The target is a DUF1818 domain-containing protein from the cyanobacterium Synechocystis, and the sequence used here may represent just one domain of it.

Target sequence: MKIRTIQEGEGWRWGFDPNASDFPFLIGSEDWAVELTGAEFADFHRLSRELAQTVTAIAGELMEEEKICCELSSELIWLEIEGYAHAYGLRFILQQGRKVEGGWPAEMVPGLLSSLQTHS

The binder is a nanobody of 124 residues, with the starting sequence: EVQLLESGGGEVQPGGSLRLSCAASGFTLSDYPMSWYRQAPGKQREWVSIIITEGVIAYAESVKGRFTISRDNAKNTLYLQMSSLRAEDTAVYYCARSLKPSGGGSGGPGNYYWGQGTLVTVKP

Predicted starting complex, target first:
């Protein structure tokens, strides 16, 4: 019997339940959570990394007061950042079936992204 | 020698559209992050958009939904399609290449290779 794992910080959490059949992954906050298929979570992880890399690539080119918008999508998930290069929010929409959406404000995003890169 | 040559600027009424082109020579455009910047009279140059890969594009919030960056690798040319133009979009528009290939980072606006610019005027 395998144990469910949860990673969490201020304003964010994500988890994996190895015993779940349809929706083994979870992303969310203290107040909400969305269950994901393995394929949905893989896309969420990959696209969030690619968006963060985009911001890193352009960070030195932006005036401090300029806000940026960048989005990526797959067949399964739409993902967007919005805000400043040093402080941006992250939001998502599941594109198939359920049409669920959620997001994290800028102060929560660095911890979430760091945890995803370290543990997945 | 690295060269960037902008074209397509002109006068347009509010709500109008223009497409800017930037012909690149001396390097393969797809190897580098490419950007558009603009500078209005009396103001500092500001970033408009960047393209890194086909799927990774970012915009300044002020132009999101109105401007589209793209490139044609066969023609070694960068584009900026502008629509729903407003008076505050009046500026000289520059294309710029990062100093380093994708993944190498840049040192900011002063470290890019720059074109000569093309003037866009949106009448009030």
């Amino acid at each position: 019997m395998k144990i469910r794992t949860i990673q969490e910080g201020e304003g964010w959490r994500w988890g994996f339940d190895p015993n779940a059949s349809d929706f083994p992954f979870l992303i969310g906050s203290e107040d909400w959570a969305v269950e994901l298929t393995g394929a949905e979570f893989a896309d969420f992880h990959r696209l969030s990394r690619e968006l963060a890399q985009t911001v890193t690539a352009i960070a030195g080119e932006l005036m401090e007061e300029e806000k940026i918008c960048c989005e990526l999508s797959s067949e399964l998930i739409w993902l967007e950042i919005e805000g400043y290069a040093h402080a941006y929010g992250l939001r998502f929409i599941l594109q198939q079936g359920r049409k669920v959406e959620g997001g994290w404000p800028a102060e929560m995003v660095p911890g979430l992204l760091s945890s995803l890169q370290t543990h997945s | 020698e690295v060269q960037l040559l902008e074209s397509g600027g002109g006068e347009v009424q509010p709500g109008g559209s223009l497409r800017l082109s930037c012909a690149a020579s001396g390097f393969t455009l797809s190897d580098y992050p490419m950007s558009w910047y603009r500078q209005a009279p009396g103001k500092q140059r500001e970033w408009v958009s960047i393209i890194i890969t086909e799927g990774v594009i970012a915009y300044a919030e002020s132009v999101k939904g109105r401007f589209t960056i793209s490139r044609d690798n066969a023609k070694n040319t960068l584009y900026l399609q502008m629509s729903s133009l407003r008076a505050e979009d009046t500026a000289v528009y520059y294309c710029a290449r990062s100093l380093k290939p994708s993944g190498g980072g840049s040192g900011g606006p002063g470290n890019y290779y720059w074109g000569q610019g093309t003037l866009v005027t949106v009448k009030p």

Residues are numbered sequentially along each chain, without an antibody numbering scheme. The site comprises a helical stretch from Glu50 to Glu61, the following loop, a strand from Ile68 to Leu72, and nearby strand residues including Glu80 and Glu82. All structures and outcomes are model predictions, so experiments might show something different.

In the starting complex, binder Trp47 rests against target Ile58, Leu62 and Ile68, while CDR2 contacts both helix and strand. Binder Lys64 forms a salt bridge with target Glu80, and Tyr112 in CDR3 hydrogen-bonds to target Glu61.

## Variant 1: I50S and Y59M

The predicted affinity of the I50S/Y59M variant is lower than that of the starting design, which remains the current lead. In CDR2, Ile50 normally lies against target Ile58, and Tyr59 shares a backbone hydrogen bond with target Cys69. The variant cannot be placed reliably on the target. Serine plausibly sacrifices hydrophobic contact, but its effect cannot be separated from that of Y59M.

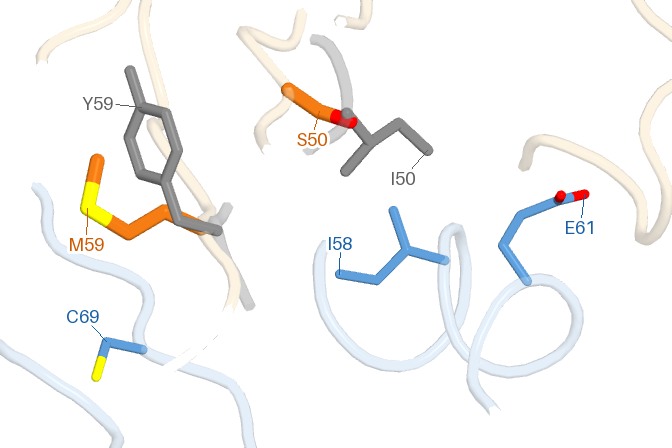
Binder mutations I50S and Y59M, with old side chains in gray, new ones in orange, and target Ile58, Glu61 and Cys69 in blue. Here and below, any dashes link polar atoms that lie close in one sampled model; the text goes by what most predictions agree on, which may be fewer bonds.

## Variant 2: A58N

Consider A58N: relative to the current lead, predicted affinity is lowered. Binder Ala58, in CDR2, sets its methyl group against target Cys70. The asparagine variant has no dependable bound model, although a polar amide may be a poor match for this largely nonpolar patch.

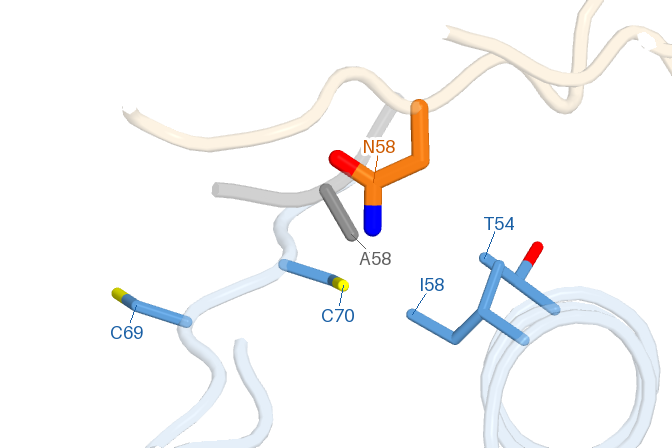
Binder mutation A58N with target Thr54, Ile58, Cys69 and Cys70.

## Variant 3: V56N

When V56N is introduced, modelled binding improves, and this variant becomes the current lead. Val56 in CDR2 makes nonpolar contact with target Thr54 and Leu72. Asparagine gives up Leu72 but stays against Thr54 and adds a hydrogen bond to it. Pairing with this polar part of the helix appears to be worth more than the lost packing.

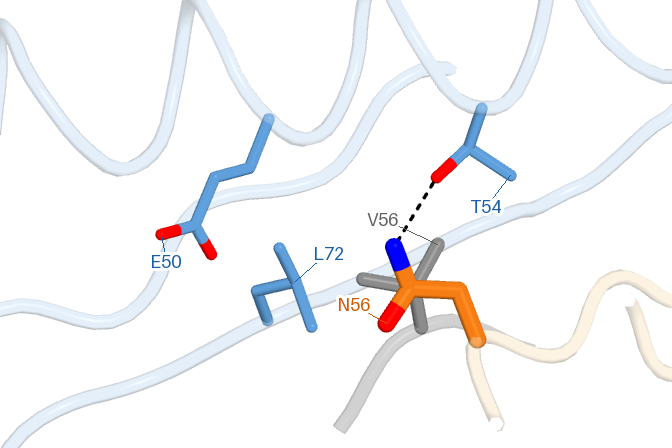
Binder mutation V56N with target Glu50, Thr54 and Leu72.

## Variant 4: I57T and S102G

Computationally, the binder carrying I57T and S102G binds far more favorably than the current lead, and both mutations are carried forward. CDR2 position 57 only grazes target Cys70 with either side chain, and CDR3 position 102 has no persistent contact before or after.

The changes lie elsewhere. Binder Pro33 and Ile50 gain packing against target Glu61, and binder Asn56 adds a hydrogen bond to target Glu50. Meanwhile, binder Tyr37 loses its hydrogen bond to the target Glu61 backbone, and binder Ile52 and Glu61 stop packing against target Ala57 and Lys67, respectively. The binder may be settling differently on the helix, though neither mutation can be credited alone.

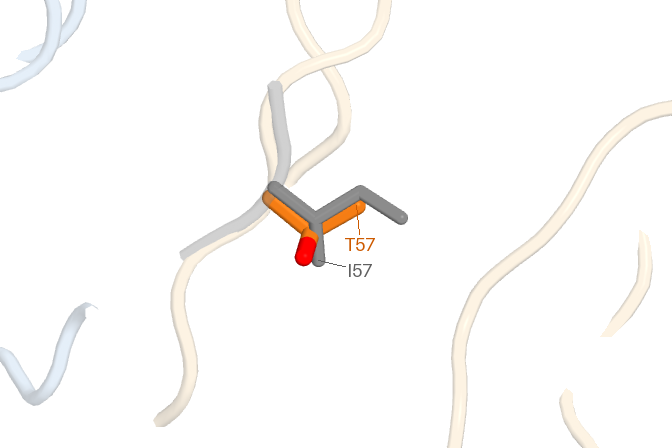
Binder mutation I57T, with no target residue near enough to be drawn.

## Variant 5: A58V and S106G

The A58V/S106G variant has about the same predicted affinity as the current lead and is not retained. Valine turns the light contacts of binder Ala58 into packing against target Ile58, Ile68 and Cys70, while CDR3 position 106 still only brushes the target. Binder Asn56 loses its hydrogen bond to target Thr54, and binder Pro33 and Pro109 lose their packing against target Glu61 and Met63, respectively. Gains and losses may roughly cancel.

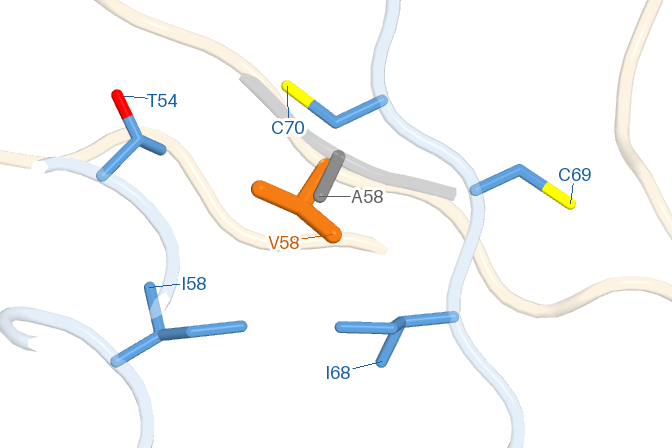
Binder mutation A58V with target Thr54, Ile58, Ile68, Cys69 and Cys70.

## Variant 6: G104R and G107Y

With G104R and G107Y, both in CDR3, expected affinity falls far below that of the current lead. The backbone of binder Gly104 hydrogen-bonds to target Glu61, which arginine scarcely contacts. Tyrosine at 107 replaces glancing contacts with packing along target Gly60 to Met63 and a backbone hydrogen bond to Gly60. This added contact apparently cannot offset the lost bond or the conformational freedom of two glycines.

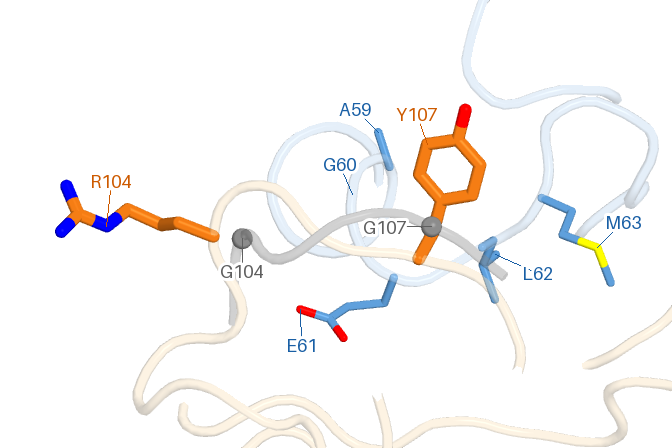
Binder mutations G104R and G107Y with target Ala59 through Met63.

## Variant 7: P33R and N56R

Introducing P33R and N56R into the current lead greatly weakens predicted binding. In CDR1, Pro33 simply rests on target Glu61, whereas arginine adds a salt bridge to it and a hydrogen bond to the target Ala57 backbone. Binder Arg56 lies against target Glu50 and Thr54 but lacks the asparagine's hydrogen bonds. Binder Ser98 and Tyr112 also lose their bonds to target Glu61, and binder Ile52 its packing against target Thr54. The new salt bridge seems a poor exchange for this network.

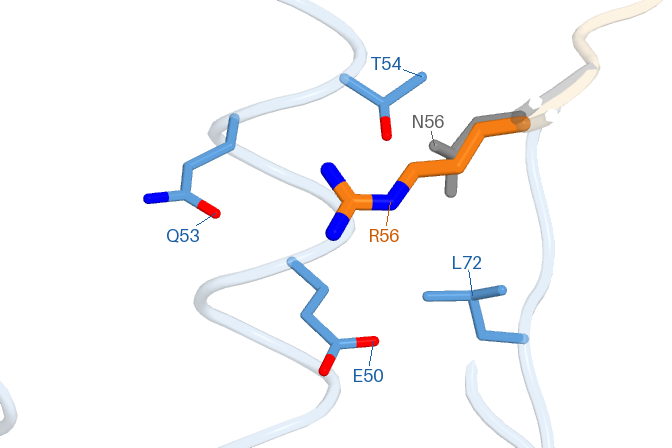
Binder mutation N56R with target Glu50, Gln53, Thr54 and Leu72.

## Variant 8: P101G and Y112L

In the model, the P101G/Y112L binder binds far less favorably than the current lead. CDR3 position 101 makes no lasting contact as either residue. Binder Tyr112 hydrogen-bonds to the target Glu61 backbone, which a leucine side chain cannot do. The framework gains contacts with target Glu66 and Lys67, but binder Pro33 and Pro109 lose their packing, and Asn56 its bond to target Glu50. Removing the proline may also loosen CDR3.

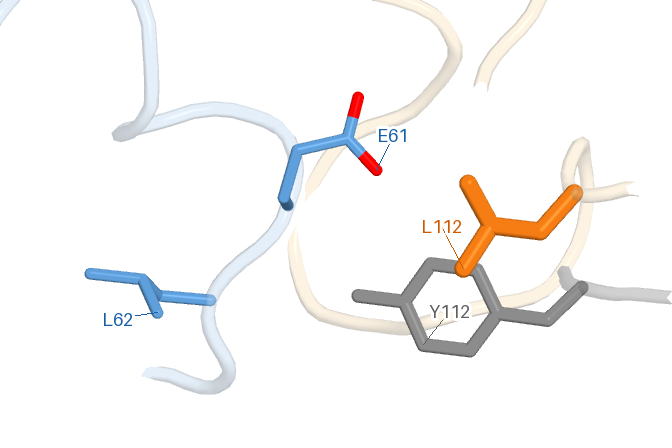
Binder mutation Y112L with target Glu61 and Leu62.

## Variant 9: P33M and Y112L

The P33M/Y112L variant's computed affinity is far lower than that of the current lead. Both replaced binder residues engage target Glu61, Pro33 through packing and Tyr112 through a hydrogen bond. Disturbing them together may be costly, but the pose is too uncertain to show what the new side chains do.

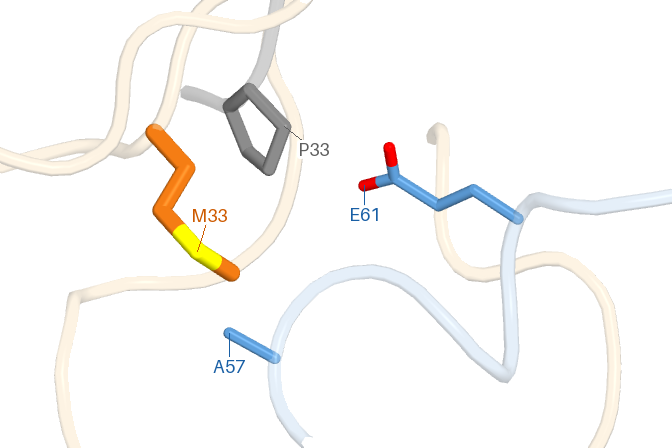
Binder mutation P33M with target Ala57 and Glu61.

## Variant 10: P33A and Y59M

Consider P33A with Y59M: predicted affinity drops sharply relative to the current lead. Binder Ala33 still meets target Glu61, and binder Met59 keeps the backbone hydrogen bond to target Cys69, so the local contacts do not explain the result. The cost may be indirect, since binder Ser98 loses its bond to target Glu61 and Pro109 its packing against target Met63.

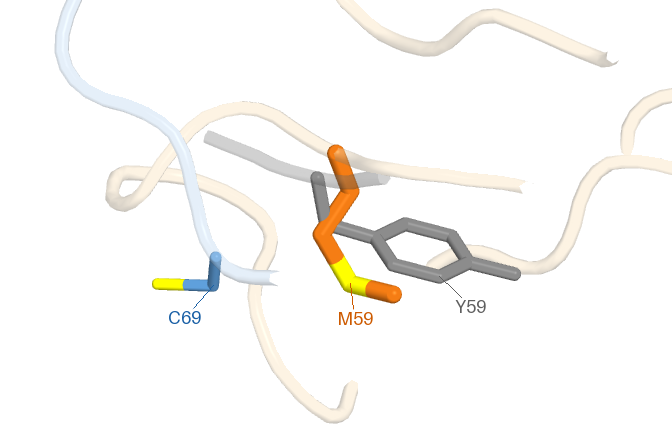
Binder mutation Y59M with target Cys69.

## Variant 11: G102S and Y112L

When G102S and Y112L enter the current lead, modelled binding is weakened. The restored serine at binder position 102, like the glycine, has no stable target contact. Leu112 again only skims target Glu61. Loss of the tyrosine's hydrogen bond is a likely contributor, although an effect of position 102 on the loop cannot be excluded.

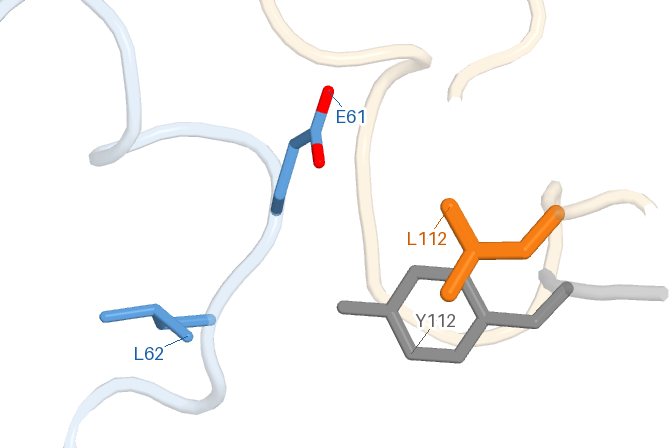
Binder mutation Y112L alongside target Glu61 and Leu62.

## Variant 12: Y112I

Computationally, the binder carrying only Y112I binds less favorably than the current lead. The hydrogen bond to the target Glu61 backbone disappears, and isoleucine establishes no lasting contact in its place. This variant isolates position 112 and suggests that the reach and hydroxyl group of tyrosine matter, in keeping with the leucine variants.

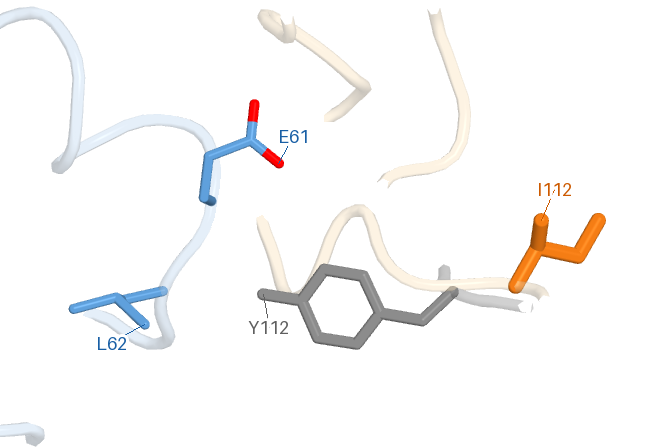
Binder mutation Y112I with target Glu61 and Leu62.

## Variant 13: A58I and G108W

The expected affinity of the A58I/G108W variant is far below that of the current lead. Binder Ala58 lightly touches target Ile58, Cys69 and Cys70, while Gly108 in CDR3 skirts target Glu61 to Met63. No trustworthy pose emerges for the variant. Crowding is plausible at either position, since both residues become much larger.

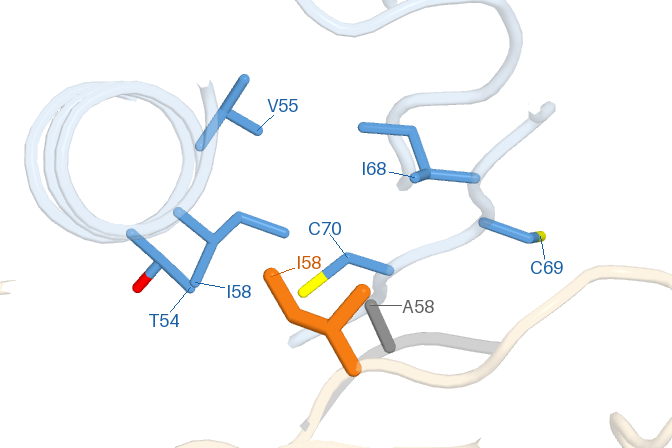
Binder mutation A58I with target residues including Ile58, Ile68 and Cys70.

## Variant 14: G105Y

With G105Y, predicted affinity is greatly lowered relative to the current lead. Gly105 in CDR3 has only marginal contact with target Gly60 and Glu61. Tyrosine merely brushes the latter, and binder Pro109 loses its packing against target Met63. These modest changes hardly explain so large an effect, which may instead reflect a loop conformation that needs glycine here.

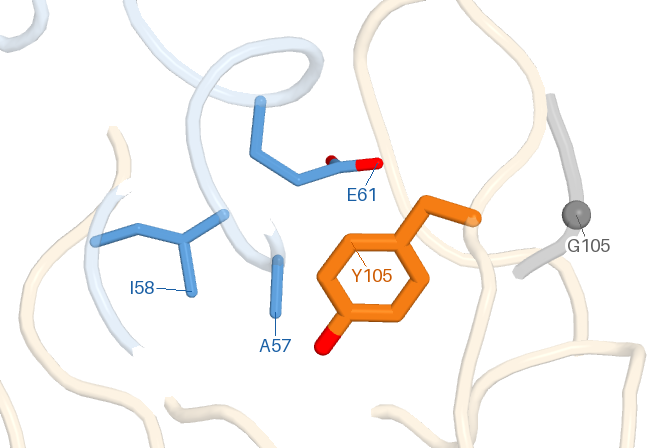
Binder mutation G105Y, with the old binder overlaid on the new pose, beside target Ala57, Ile58 and Glu61.

## Variant 15: E54N and S106G

Introducing E54N and S106G improves predicted binding, and this variant becomes the current lead. Where binder Ser106 only grazes target Gly60, glycine forms a backbone hydrogen bond with it, although binder Pro109 no longer packs against target Met63. CDR2 position 54 has no persistent contact either way, but removing a negative charge could suit this acidic site. S106G gives neither this bond nor a gain when paired with A58V, so it cannot take sole credit.

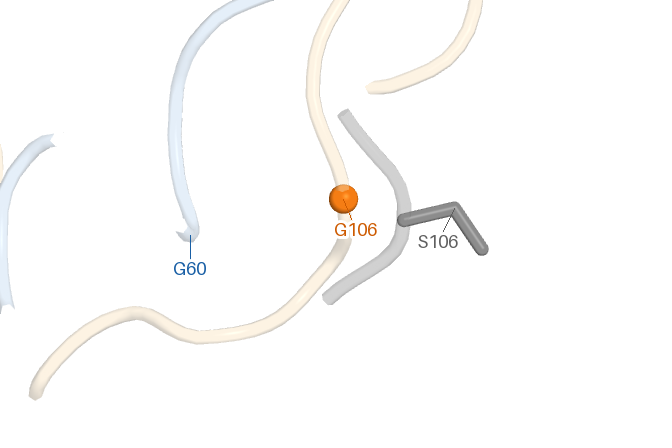
Binder mutation S106G with target Gly60.

## Variant 16: S98Y

In the model, the S98Y binder binds far less favorably than the current lead. Ser98 in CDR3 hydrogen-bonds to target Glu61, whereas tyrosine only lies against it. New packing between binder Glu61 and target Lys67 does not compensate. Both side chains carry a hydroxyl, but the short serine presumably holds it at the distance the glutamate requires.

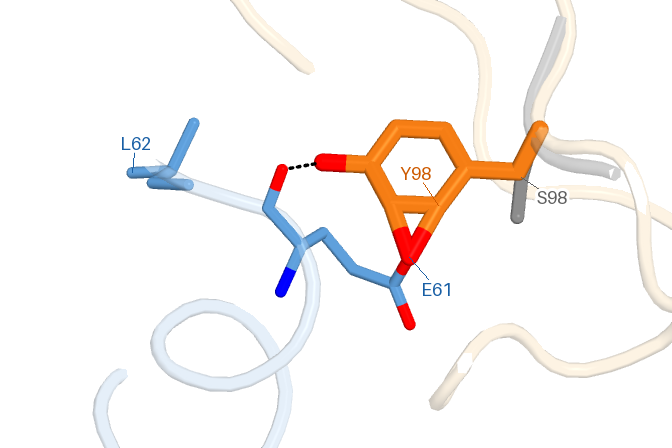
Binder mutation S98Y with target Glu61 and Leu62.

## Variant 17: A58I and S98H

The A58I/S98H variant's predicted affinity is far lower than that of the current lead. Binder Ala58 fits against target Cys70 and Ser98 bonds to target Glu61, but their replacements cannot be positioned with confidence. Excess bulk at either site would be consistent with the earlier variants containing A58I or S98Y.

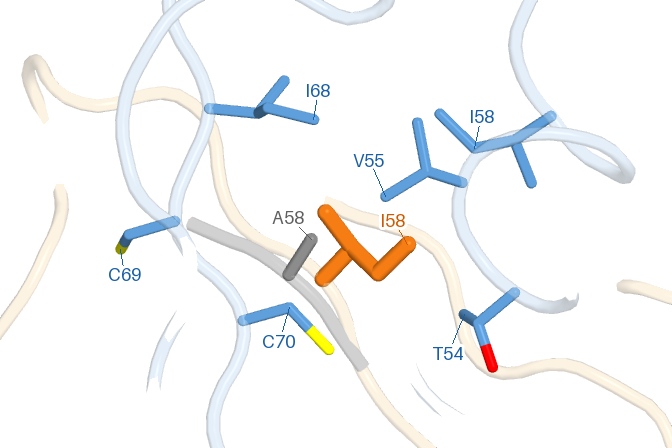
Binder mutation A58I with target Thr54, Val55, Ile58 and Ile68 through Cys70.

## The resulting design and the target's preferences

The best design is variant 15, which carries E54N, V56N, I57T, S102G and S106G and is predicted to bind far better than the starting design.

Final sequence: EVQLLESGGGEVQPGGSLRLSCAASGFTLSDYPMSWYRQAPGKQREWVSIIITNGNTAYAESVKGRFTISRDNAKNTLYLQMSSLRAEDTAVYYCARSLKPGGGGGGGPGNYYWGQGTLVTVKP

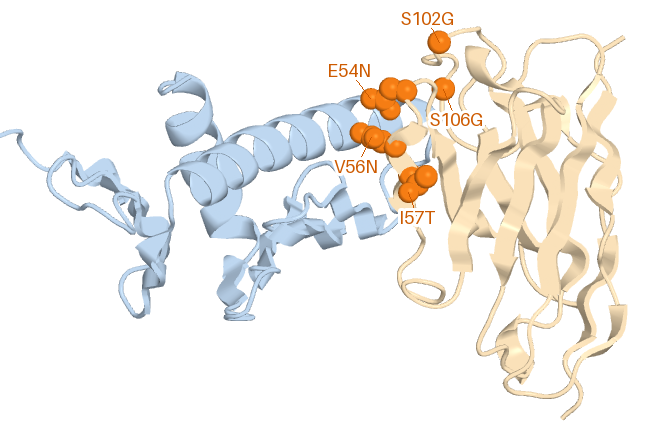
The final complex, with the target in pale blue, the binder in pale orange and side chains that differ from the start as orange spheres.

The predictions favor a binder that surrounds target Glu61 with well-placed partners: packing from Pro33 and Ile50, and hydrogen bonds from the small Ser98, the Gly104 backbone and the long Tyr112. Further along the helix, they favor an amide at binder position 56, able to bond to target Glu50 and Thr54. Glycines at binder positions 104 to 106 appear to let CDR3 follow the end of the helix. Binder Thr57 with Gly102, and Asn54 with Gly106, are favored as pairs.

The rest of the interface relies on binder Trp47 against target Leu62 and Ile68, a small nonpolar residue at binder position 58 against target Cys70, the Tyr59 backbone paired with target Cys69, and a positive Lys64 beside target Glu80 and Glu82. The predictions disfavor tyrosine at binder position 98 or 105, asparagine at 58, and aliphatic replacements for Tyr112. Combinations that replace Pro33 or Tyr59, or place isoleucine at 58, also fare poorly. More generally, they favor preserving the hydrogen bonds to the helix over adding bulky side chains for extra contact.